User: My target is ClpS, the ATP-dependent Clp protease adapter protein from Actinomycetes: MAPTPLTKQRPSAQSAPGVSKHAQWSTVVWDDPVNTMAYVTQVFRRHFGYGLERASSLMLKVHNNGKAVVSTGPKERMEADVYAMHSYGLKATLEPVEST

The starting design is a 93-residue minibinder: PSKKEMVKALLNRLKELVGSEAATEFADELEREFFADDEERGPEDEEEWSESMWKAMASLIVKMMAMEMPGVSKKTQEVLTAKLQAVVKELMQ

This is the structural model for those sequences.
């Protein structure tokens, strides 16, 4: 029942795209004592294609706040992002986004 | 001070402290990369950074320079970091 690029053809819920309970998910990266700030920043730049300002801002949130949401989107894409973060040696989790 | 002004102040201080052509090239490239493509800036990019975040950014700048210039000792990195963090403290008081 896989990918449905349009949420619905029927007018039922008539919700805006992405307002379903778990239509959006997030990749959360957590602080850890092993990875340097520069390395984490470069992972965000290289994997997500973020500019330096955005990549460094996310890394600073990880460093100072303990975690940051680094990506949001469909569950399968976020699962891939979490796997990618793990392959780079980062601590990451998959979390649903509240849609209310 | 604006995020742009803070980054420029830190990078100017870094160039002043290191004084080499390599450090100047690093700093100038980093400034361009930091502010590349204003069209991708969202509300999140306009978020104010705390003094703590700016001090961590100062540390990041030194570490990124050390990746480009591998002859920079850990002790030198610590000294440069402290001096850049002093700029943050001065500008954000």
């Amino acid at each position: 029942m896989a990918p449905t690029p349009l949420t619905k053809q029927r007018p039922s819920a008539q919700s805006a795209p992405g307002v379903s309970k778990h239509a959006q998910w997030s990749t959360v990266v957590w602080d850890d004592p092993v990875n340097t700030m520069a390395y984490v920043t470069q992972v965000f730049r290289r994997h997500f294609g973020y500019g330096l300002e955005r990549a460094s801002s996310l890394m600073l949130k990880v460093h100072n706040n303990g975690k940051a949401v680094v990506s949001t989107g469909p569950k399968e894409r976020m699962e891939a992002d979490v796997y990618a973060m793990h392959s780079y040696g980062l601590k990451a989790t998959l979390e649903p986004v509240e849609s209310t | 001070p604006s995020k742009k002004e803070m980054v420029k102040a830190l990078l100017n201080r870094l160039k002043e402290l290191v004084g080499s052509e390599a450090a100047t090239e690093f700093a100038d490239e980093l400034e361009r990369e930091f502010f590349a493509d204003d069209e991708e800036r969202g509300p999140e990019d306009e978020e104010e950074w705390s003094e703590s975040m700016w001090k961590a950014m100062a540390s990041l700048i030194v570490k990124m320079m050390a990746m480009e210039m591998p002859g920079v000792s850990k002790k030198t990195q610590e000294v440069l970091t402290a001096k850049l963090q002093a700029v943050v403290k001065e500008l954000m008081q």

Where does it sit?

Reply: It lies against a mostly helical face of ClpS. Every structure here, like every gain, loss or neutral result, is computed rather than measured.

On binder helix 2, L30 and F34 rest against target L52, and E33 pairs with target R45. Binder K3 and R41 form salt bridges with target E53. In the binder's loop, E47 pairs with target K61, and W49 covers target S57 and L60. On helix 3, M53 meets target L60, M57 meets target S56, and the binder's own L60 nestles among target M37, A38 and M59.

User: Does the binder mutation W49K improve binding to the target?

Reply: No, it makes predicted binding much worse. Tryptophan lays a broad ring over target S57 and L60, whereas the lysine design has no reliable placement on ClpS. A flexible, positively charged side chain probably suits this partly nonpolar patch poorly. The starting design remains the current lead.

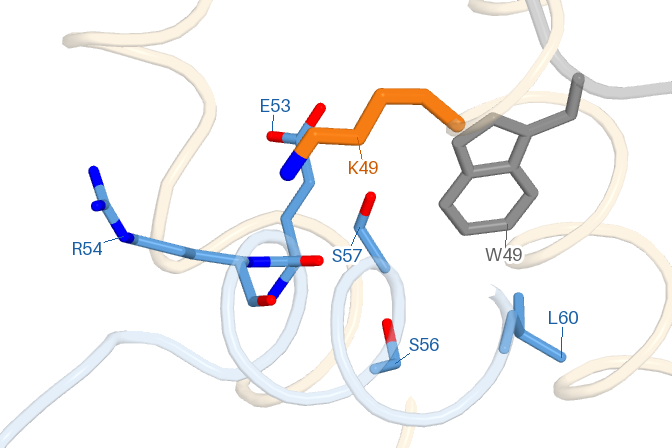
W49K is laid onto the earlier design's pose, with the old side chain gray, the new one orange, and target E53, R54, S56, S57 and L60 blue. The close-ups each come from a single predicted structure, whose polar contacts are dashed; only those that persist from model to model count as bonds in the text.

User: Is binding gained or reduced with L30F?

Reply: Gained, by a large predicted margin. Both side chains touch target L52 from helix 2, but the larger ring may cover it more fully. Elsewhere, binder D45 gains a salt bridge to target R54, while binder S52 gains a backbone hydrogen bond to target N64, which binder M53 now also touches. This design becomes the current lead.

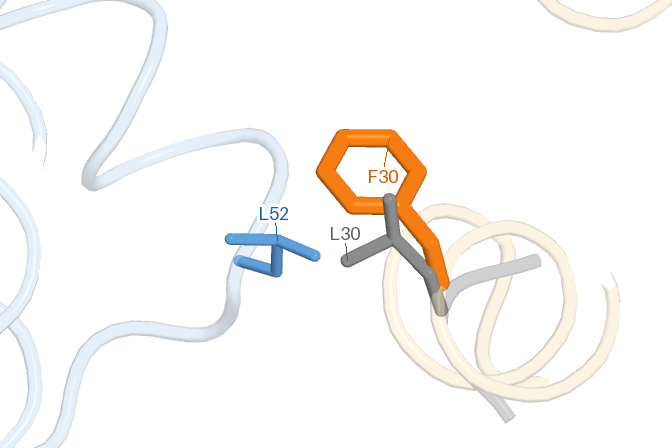
L30F is shown beside target L52.

User: Would R41E hurt how this binder sticks to the target?

Reply: No, the prediction shows no real effect. The helix 2 arginine forms a salt bridge with target E53, and glutamate makes no lasting contact, so that bridge appears dispensable. The current lead keeps R41.

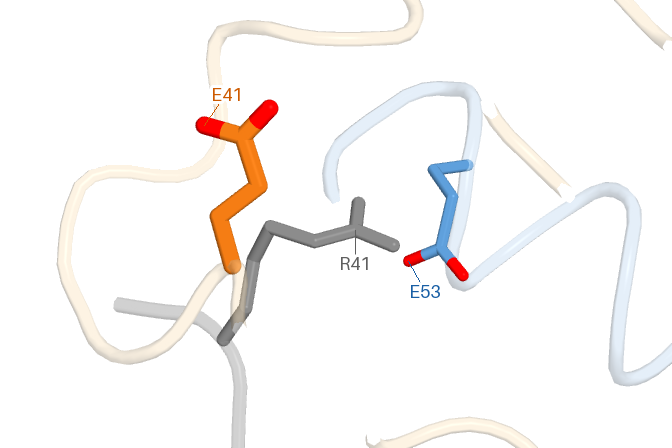
R41E is shown with target E53.

User: Does K3Q/F34L/S50V improve binding?

Reply: No, predicted binding is far worse. In the current lead, K3 pairs with target E53, F34 lies against target L52 and E53, and loop residue S50 grazes target N64. The new design finds no dependable binding position. Lost charge pairing or reduced nonpolar coverage could be responsible, but the mutations cannot be separated, and none is kept.

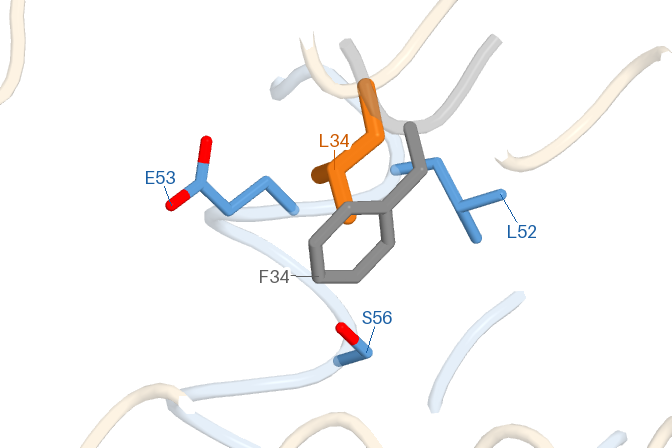
F34L is laid onto the earlier design's pose near target L52, E53 and S56.

User: Is binding gained or reduced with M64V?

Reply: Reduced, and sharply, in the prediction. The current lead's M64 reaches from helix 3 to target L52, while with valine the complex becomes uncertain. Valine is shorter and branches near the backbone, so it may both fall short of the target and fit the helix less well. M64 stays.

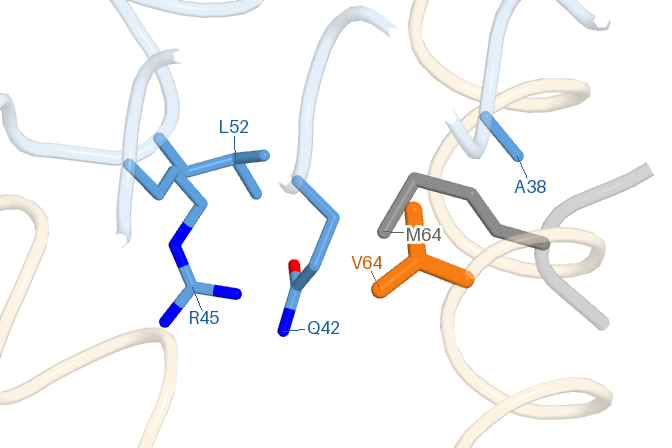
M64V is shown with target A38, Q42, R45 and L52.

User: Would W49H hurt binding?

Reply: No, it is expected to have little effect. Histidine only brushes target S57, where tryptophan covers both S57 and L60. Binder L60 and M67 pick up contacts with target S56 and A38, respectively, while binder D45 loses its bridge to target R54. Compared with lysine, a mostly neutral ring seems acceptable here. The current lead retains W49.

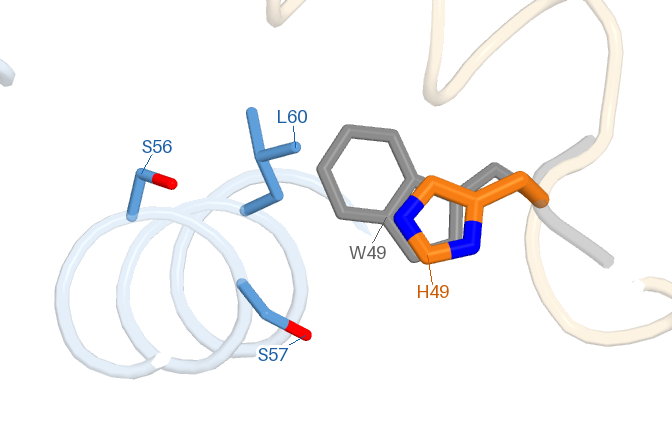
W49H is shown with target S56, S57 and L60.

User: Does F30Y/A56Y/M64W improve binding to the target?

Reply: No, it makes modelled binding much worse. Y30 still touches target L52. On helix 3, Y56 turns alanine's marginal contacts into packing against target M37, H63 and N64, with a hydrogen bond to H63. However, W64 meets target A38 instead of L52, binder S52 loses its backbone bond to target N64, and binder L60 leaves target M59. The added bulk may shift helix 3 out of place. The design is set aside.

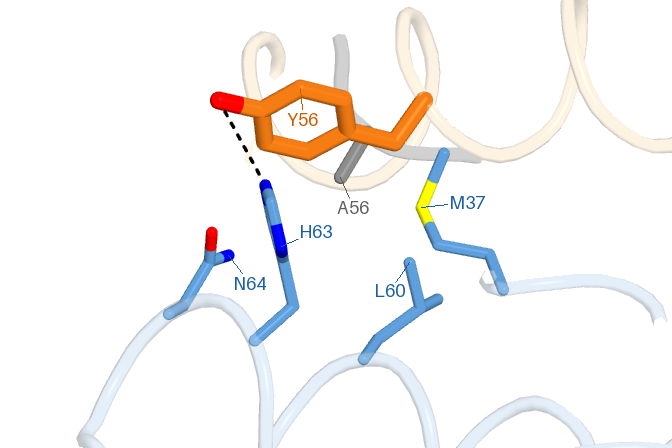
A56Y is shown among target M37, L60, H63 and N64.

User: Is binding gained or reduced with R41Y/S52T?

Reply: Neither; predicted binding is about the same. Y41 gives up arginine's bridge to target E53. On helix 3, T52 only skims target N64, to which serine hydrogen-bonds, and binder D45 loses its bridge to target R54. These polar links may add little because water competes for them. The current lead is unchanged.

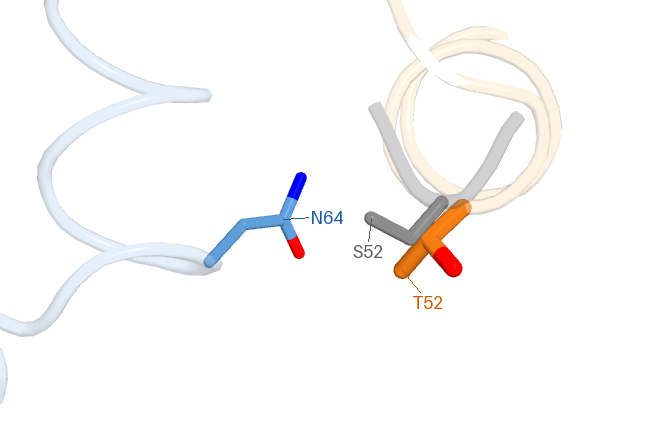
S52T is shown next to target N64.

User: Would F30M/S52G hurt how the binder sticks?

Reply: Yes, it's predicted to hurt. M30 still meets target L52, but G52 loses serine's hydrogen bonds to target N64. Binder L60 and M64 also lose touch with target M59 and L52, respectively. Removing the ring, loosening helix 3 with glycine, or both could explain this. Neither mutation carries forward.

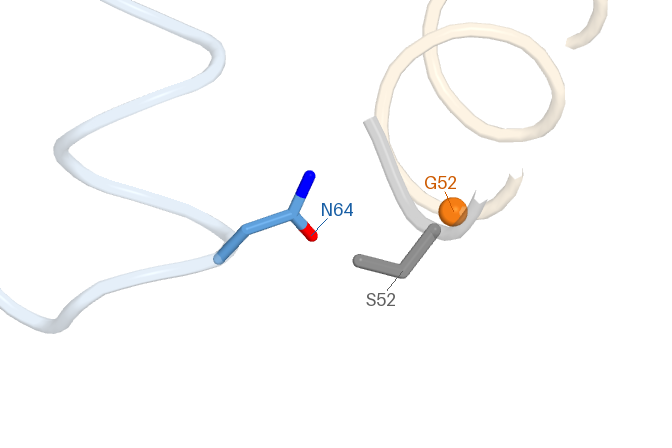
S52G is shown with target N64.

User: Does K3N/S59Y improve binding?

Reply: No, computed binding is worse. On helix 1, asparagine hardly reaches target E53, lysine's salt bridge partner. On helix 3, tyrosine rests against target M37, which serine only grazes, and elsewhere binder D45 loses its bridge to target R54. The extra packing apparently does not offset the other changes, so the current lead stands.

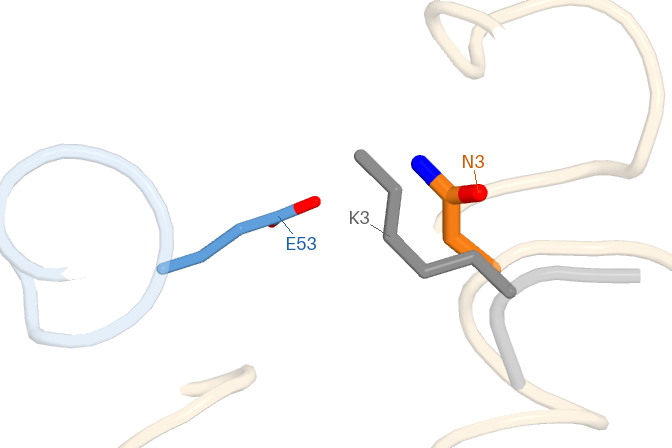
K3N is shown near target E53.

User: Is binding gained or reduced with D45H/L60K?

Reply: Greatly reduced, according to the prediction. In the loop, H45 loses aspartate's bridge to target R54 and just brushes target E53. Binder K60 keeps leucine's contacts with target M37 and M59 and hydrogen-bonds to target T41 and S56, but loses target A38. Binder M64 also leaves target L52. Burying a charge probably costs more than those bonds repay, although D45H may contribute. Both are dropped.

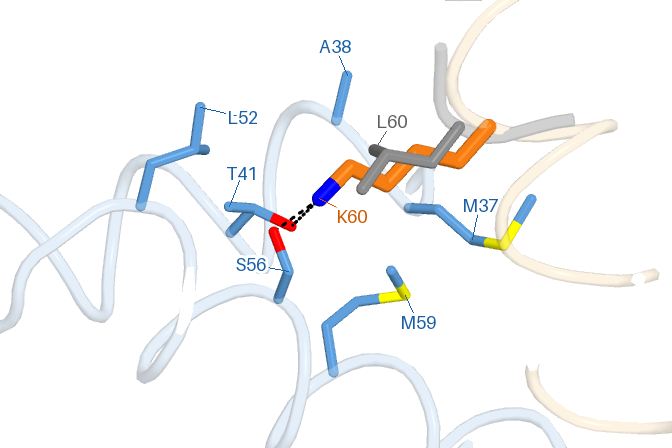
L60K is shown among target M37, A38, T41, L52, S56 and M59.

User: Would F34K/M53L hurt binding?

Reply: Yes, it's predicted to hurt badly. In the current lead, F34 covers target L52 and E53, and M53 lies against target L60 and N64. No trustworthy complex emerges with the two mutations. Lysine may be a poor neighbor for target L52, and leucine may lack methionine's reach, but neither is tested alone. The current lead holds.

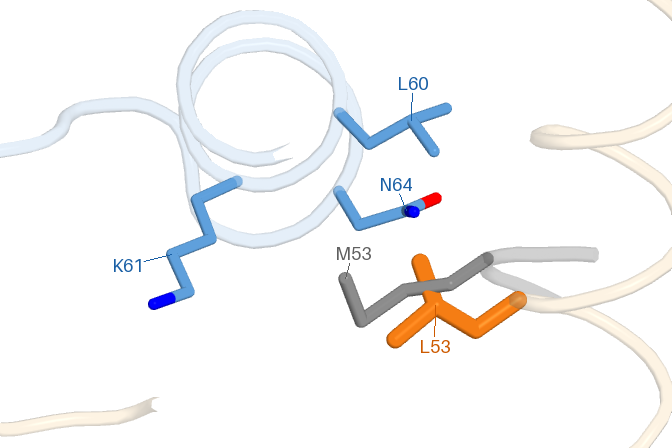
M53L is shown with target L60, K61 and N64.

User: Does S52H/M57S/L60D improve binding to the target?

Reply: No, predicted binding falls steeply. All three sit on helix 3, where S52 bonds to target N64, M57 now touches target L60, and binder L60 sits among target M37, A38 and M59. The design cannot be placed with confidence. Aspartate in that nonpolar patch is a plausible cause, echoing the L60K design, though the other mutations may share the blame. None is retained.

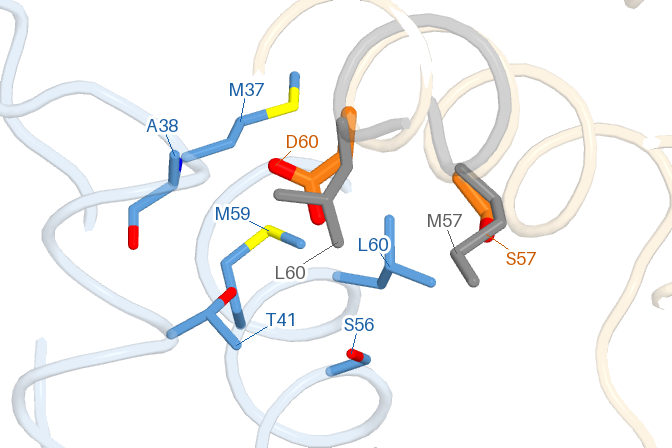
L60D and M57S are shown with target M37, A38, T41, S56, M59 and L60.

User: Is binding gained or reduced with M57T/M64V?

Reply: Reduced, with a large predicted loss. Binder M57 and M64 reach target L60 and L52, respectively, and their shorter replacements leave the binding position unresolved. M64V alone is already very damaging, so this says little about M57T. Both methionines stay.

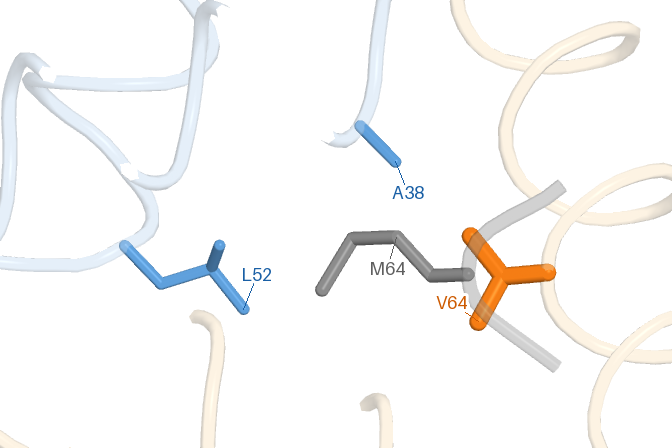
M64V is shown with target A38 and L52.

User: Would F34M/K63E hurt how this binder sticks to the target?

Reply: No, it's actually predicted to help a great deal. M34 preserves phenylalanine's contacts with target L52 and E53. On helix 3, K63 scarcely touches target A38, whereas E63 hydrogen-bonds to that residue's backbone. A carboxylate is a good partner for an exposed backbone NH, which makes this an appealing explanation, though the mutations arrive together. This design becomes the current lead, with L30F retained.

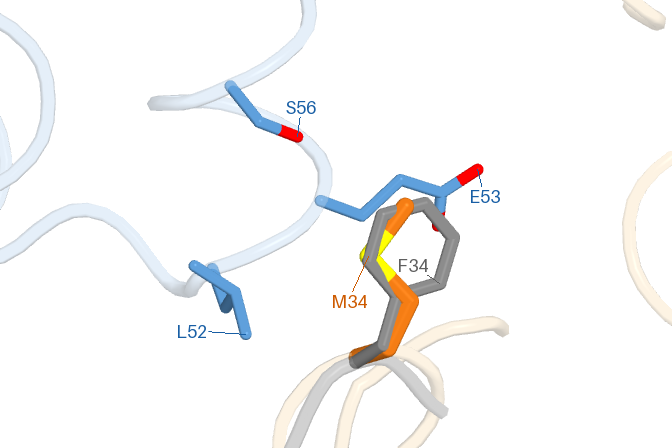
F34M is shown with target L52, E53 and S56.

User: Does E33R/D38H/M57T improve binding?

Reply: No, it makes predicted binding worse. On helix 2, R33 still touches target L52 but replaces the salt bridge to target R45 with two neighboring positive charges. H38 removes an acid near target E53 and makes no steady contact, while T57 retains little of methionine's contact with target L60. Repulsion and lost packing may outweigh any relief, and the current lead stays.

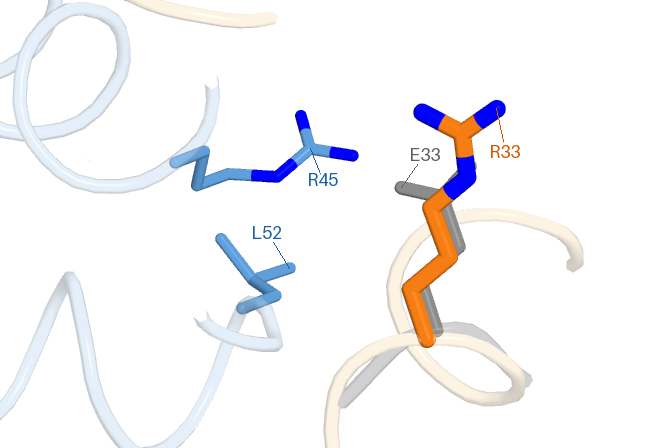
E33R is shown beside target R45 and L52.

User: Is binding gained or reduced with M34F/D38M/D45A?

Reply: Gained, in the prediction. The restored F34 touches target L52 and E53, as methionine does. M38 lies against target E53, where aspartate puts like charges together. A45 grazes that same glutamate, replacing an aspartate that by now has no stable contact. Binder D37 also gains contact with target G51 and hydrogen bonds to the backbone of target L52 and E53. Less negative charge may let helix 2 settle closer. This is now the current lead, keeping L30F and K63E.

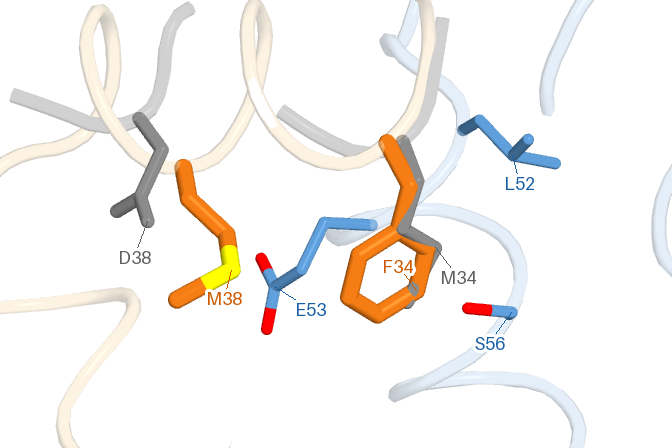
M34F and D38M are shown with target L52, E53 and S56.

User: Would M38N/S59I hurt binding?

Reply: Yes, it's expected to hurt. N38 loses most of methionine's contact with target E53, while I59 meets target M37 more fully than serine does. Binder E44 replaces binder R41 against target R54 and forms a salt bridge there. As in the S59Y design, more contact with target M37 accompanies a loss, so either mutation could be at fault. Neither is kept.

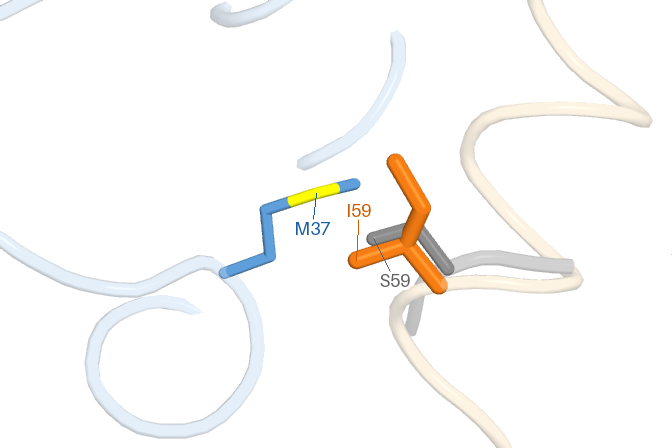
S59I is shown next to target M37.

User: Does A45G improve binding to the target?

Reply: No, it's roughly neutral in the prediction. Alanine and glycine both merely skim target E53 from the loop, suggesting that the methyl group matters little. The current lead keeps A45.

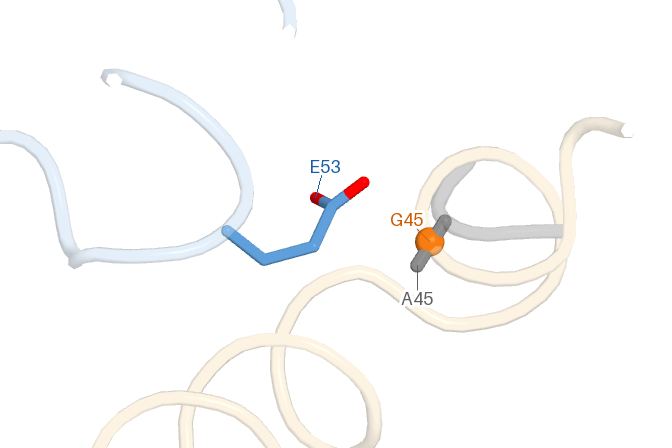
A45G is shown near target E53.

User: Which design ranks best overall?

Reply: The one carrying L30F/D38M/D45A/K63E. Its predicted binding is far better than that of the start, and its interface is modelled with confidence.

Its sequence is: PSKKEMVKALLNRLKELVGSEAATEFADEFEREFFADMEERGPEAEEEWSESMWKAMASLIVEMMAMEMPGVSKKTQEVLTAKLQAVVKELMQ

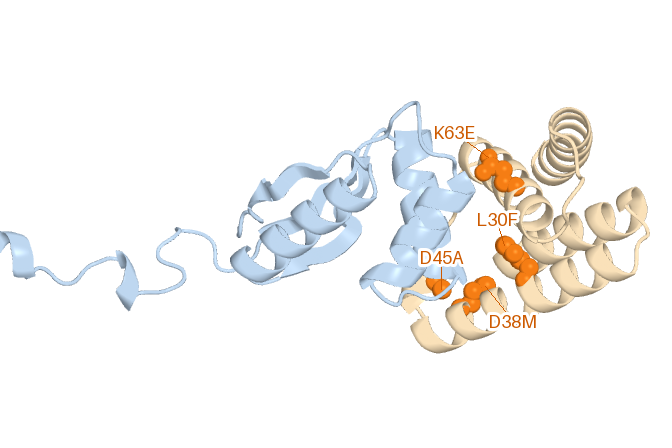
The whole final complex is shown with the target pale blue, the binder pale orange, and side chains that differ from the start as orange spheres.

User: What does this target want from a binder?

Reply: The predictions favor nonpolar side chains around target L52: phenylalanine at binder position 30, methionine at 64, and phenylalanine or methionine at 34. Single mutations support the first two. They also favor a ring at binder position 49, either tryptophan or histidine, over lysine.

Evidence from combined mutations is less direct. It favors leucine at binder position 60 against target M37, A38 and M59, and methionines at 53 and 57 over target L60. Around this core, it favors binder E63 at the backbone of target M37 and A38, binder E33 opposite target R45, and binder K3 opposite target E53. Methionine at binder position 38 and a small neutral residue at 45 may help binder D37 reach the target backbone, while position 41 tolerates change.

The predictions argue against valine at binder position 64 and, more tentatively, against a charge at 60, a positive charge at 33 or 34, and several bulky additions at once. Extra contacts appear to be worth little when they disturb the existing nonpolar fit.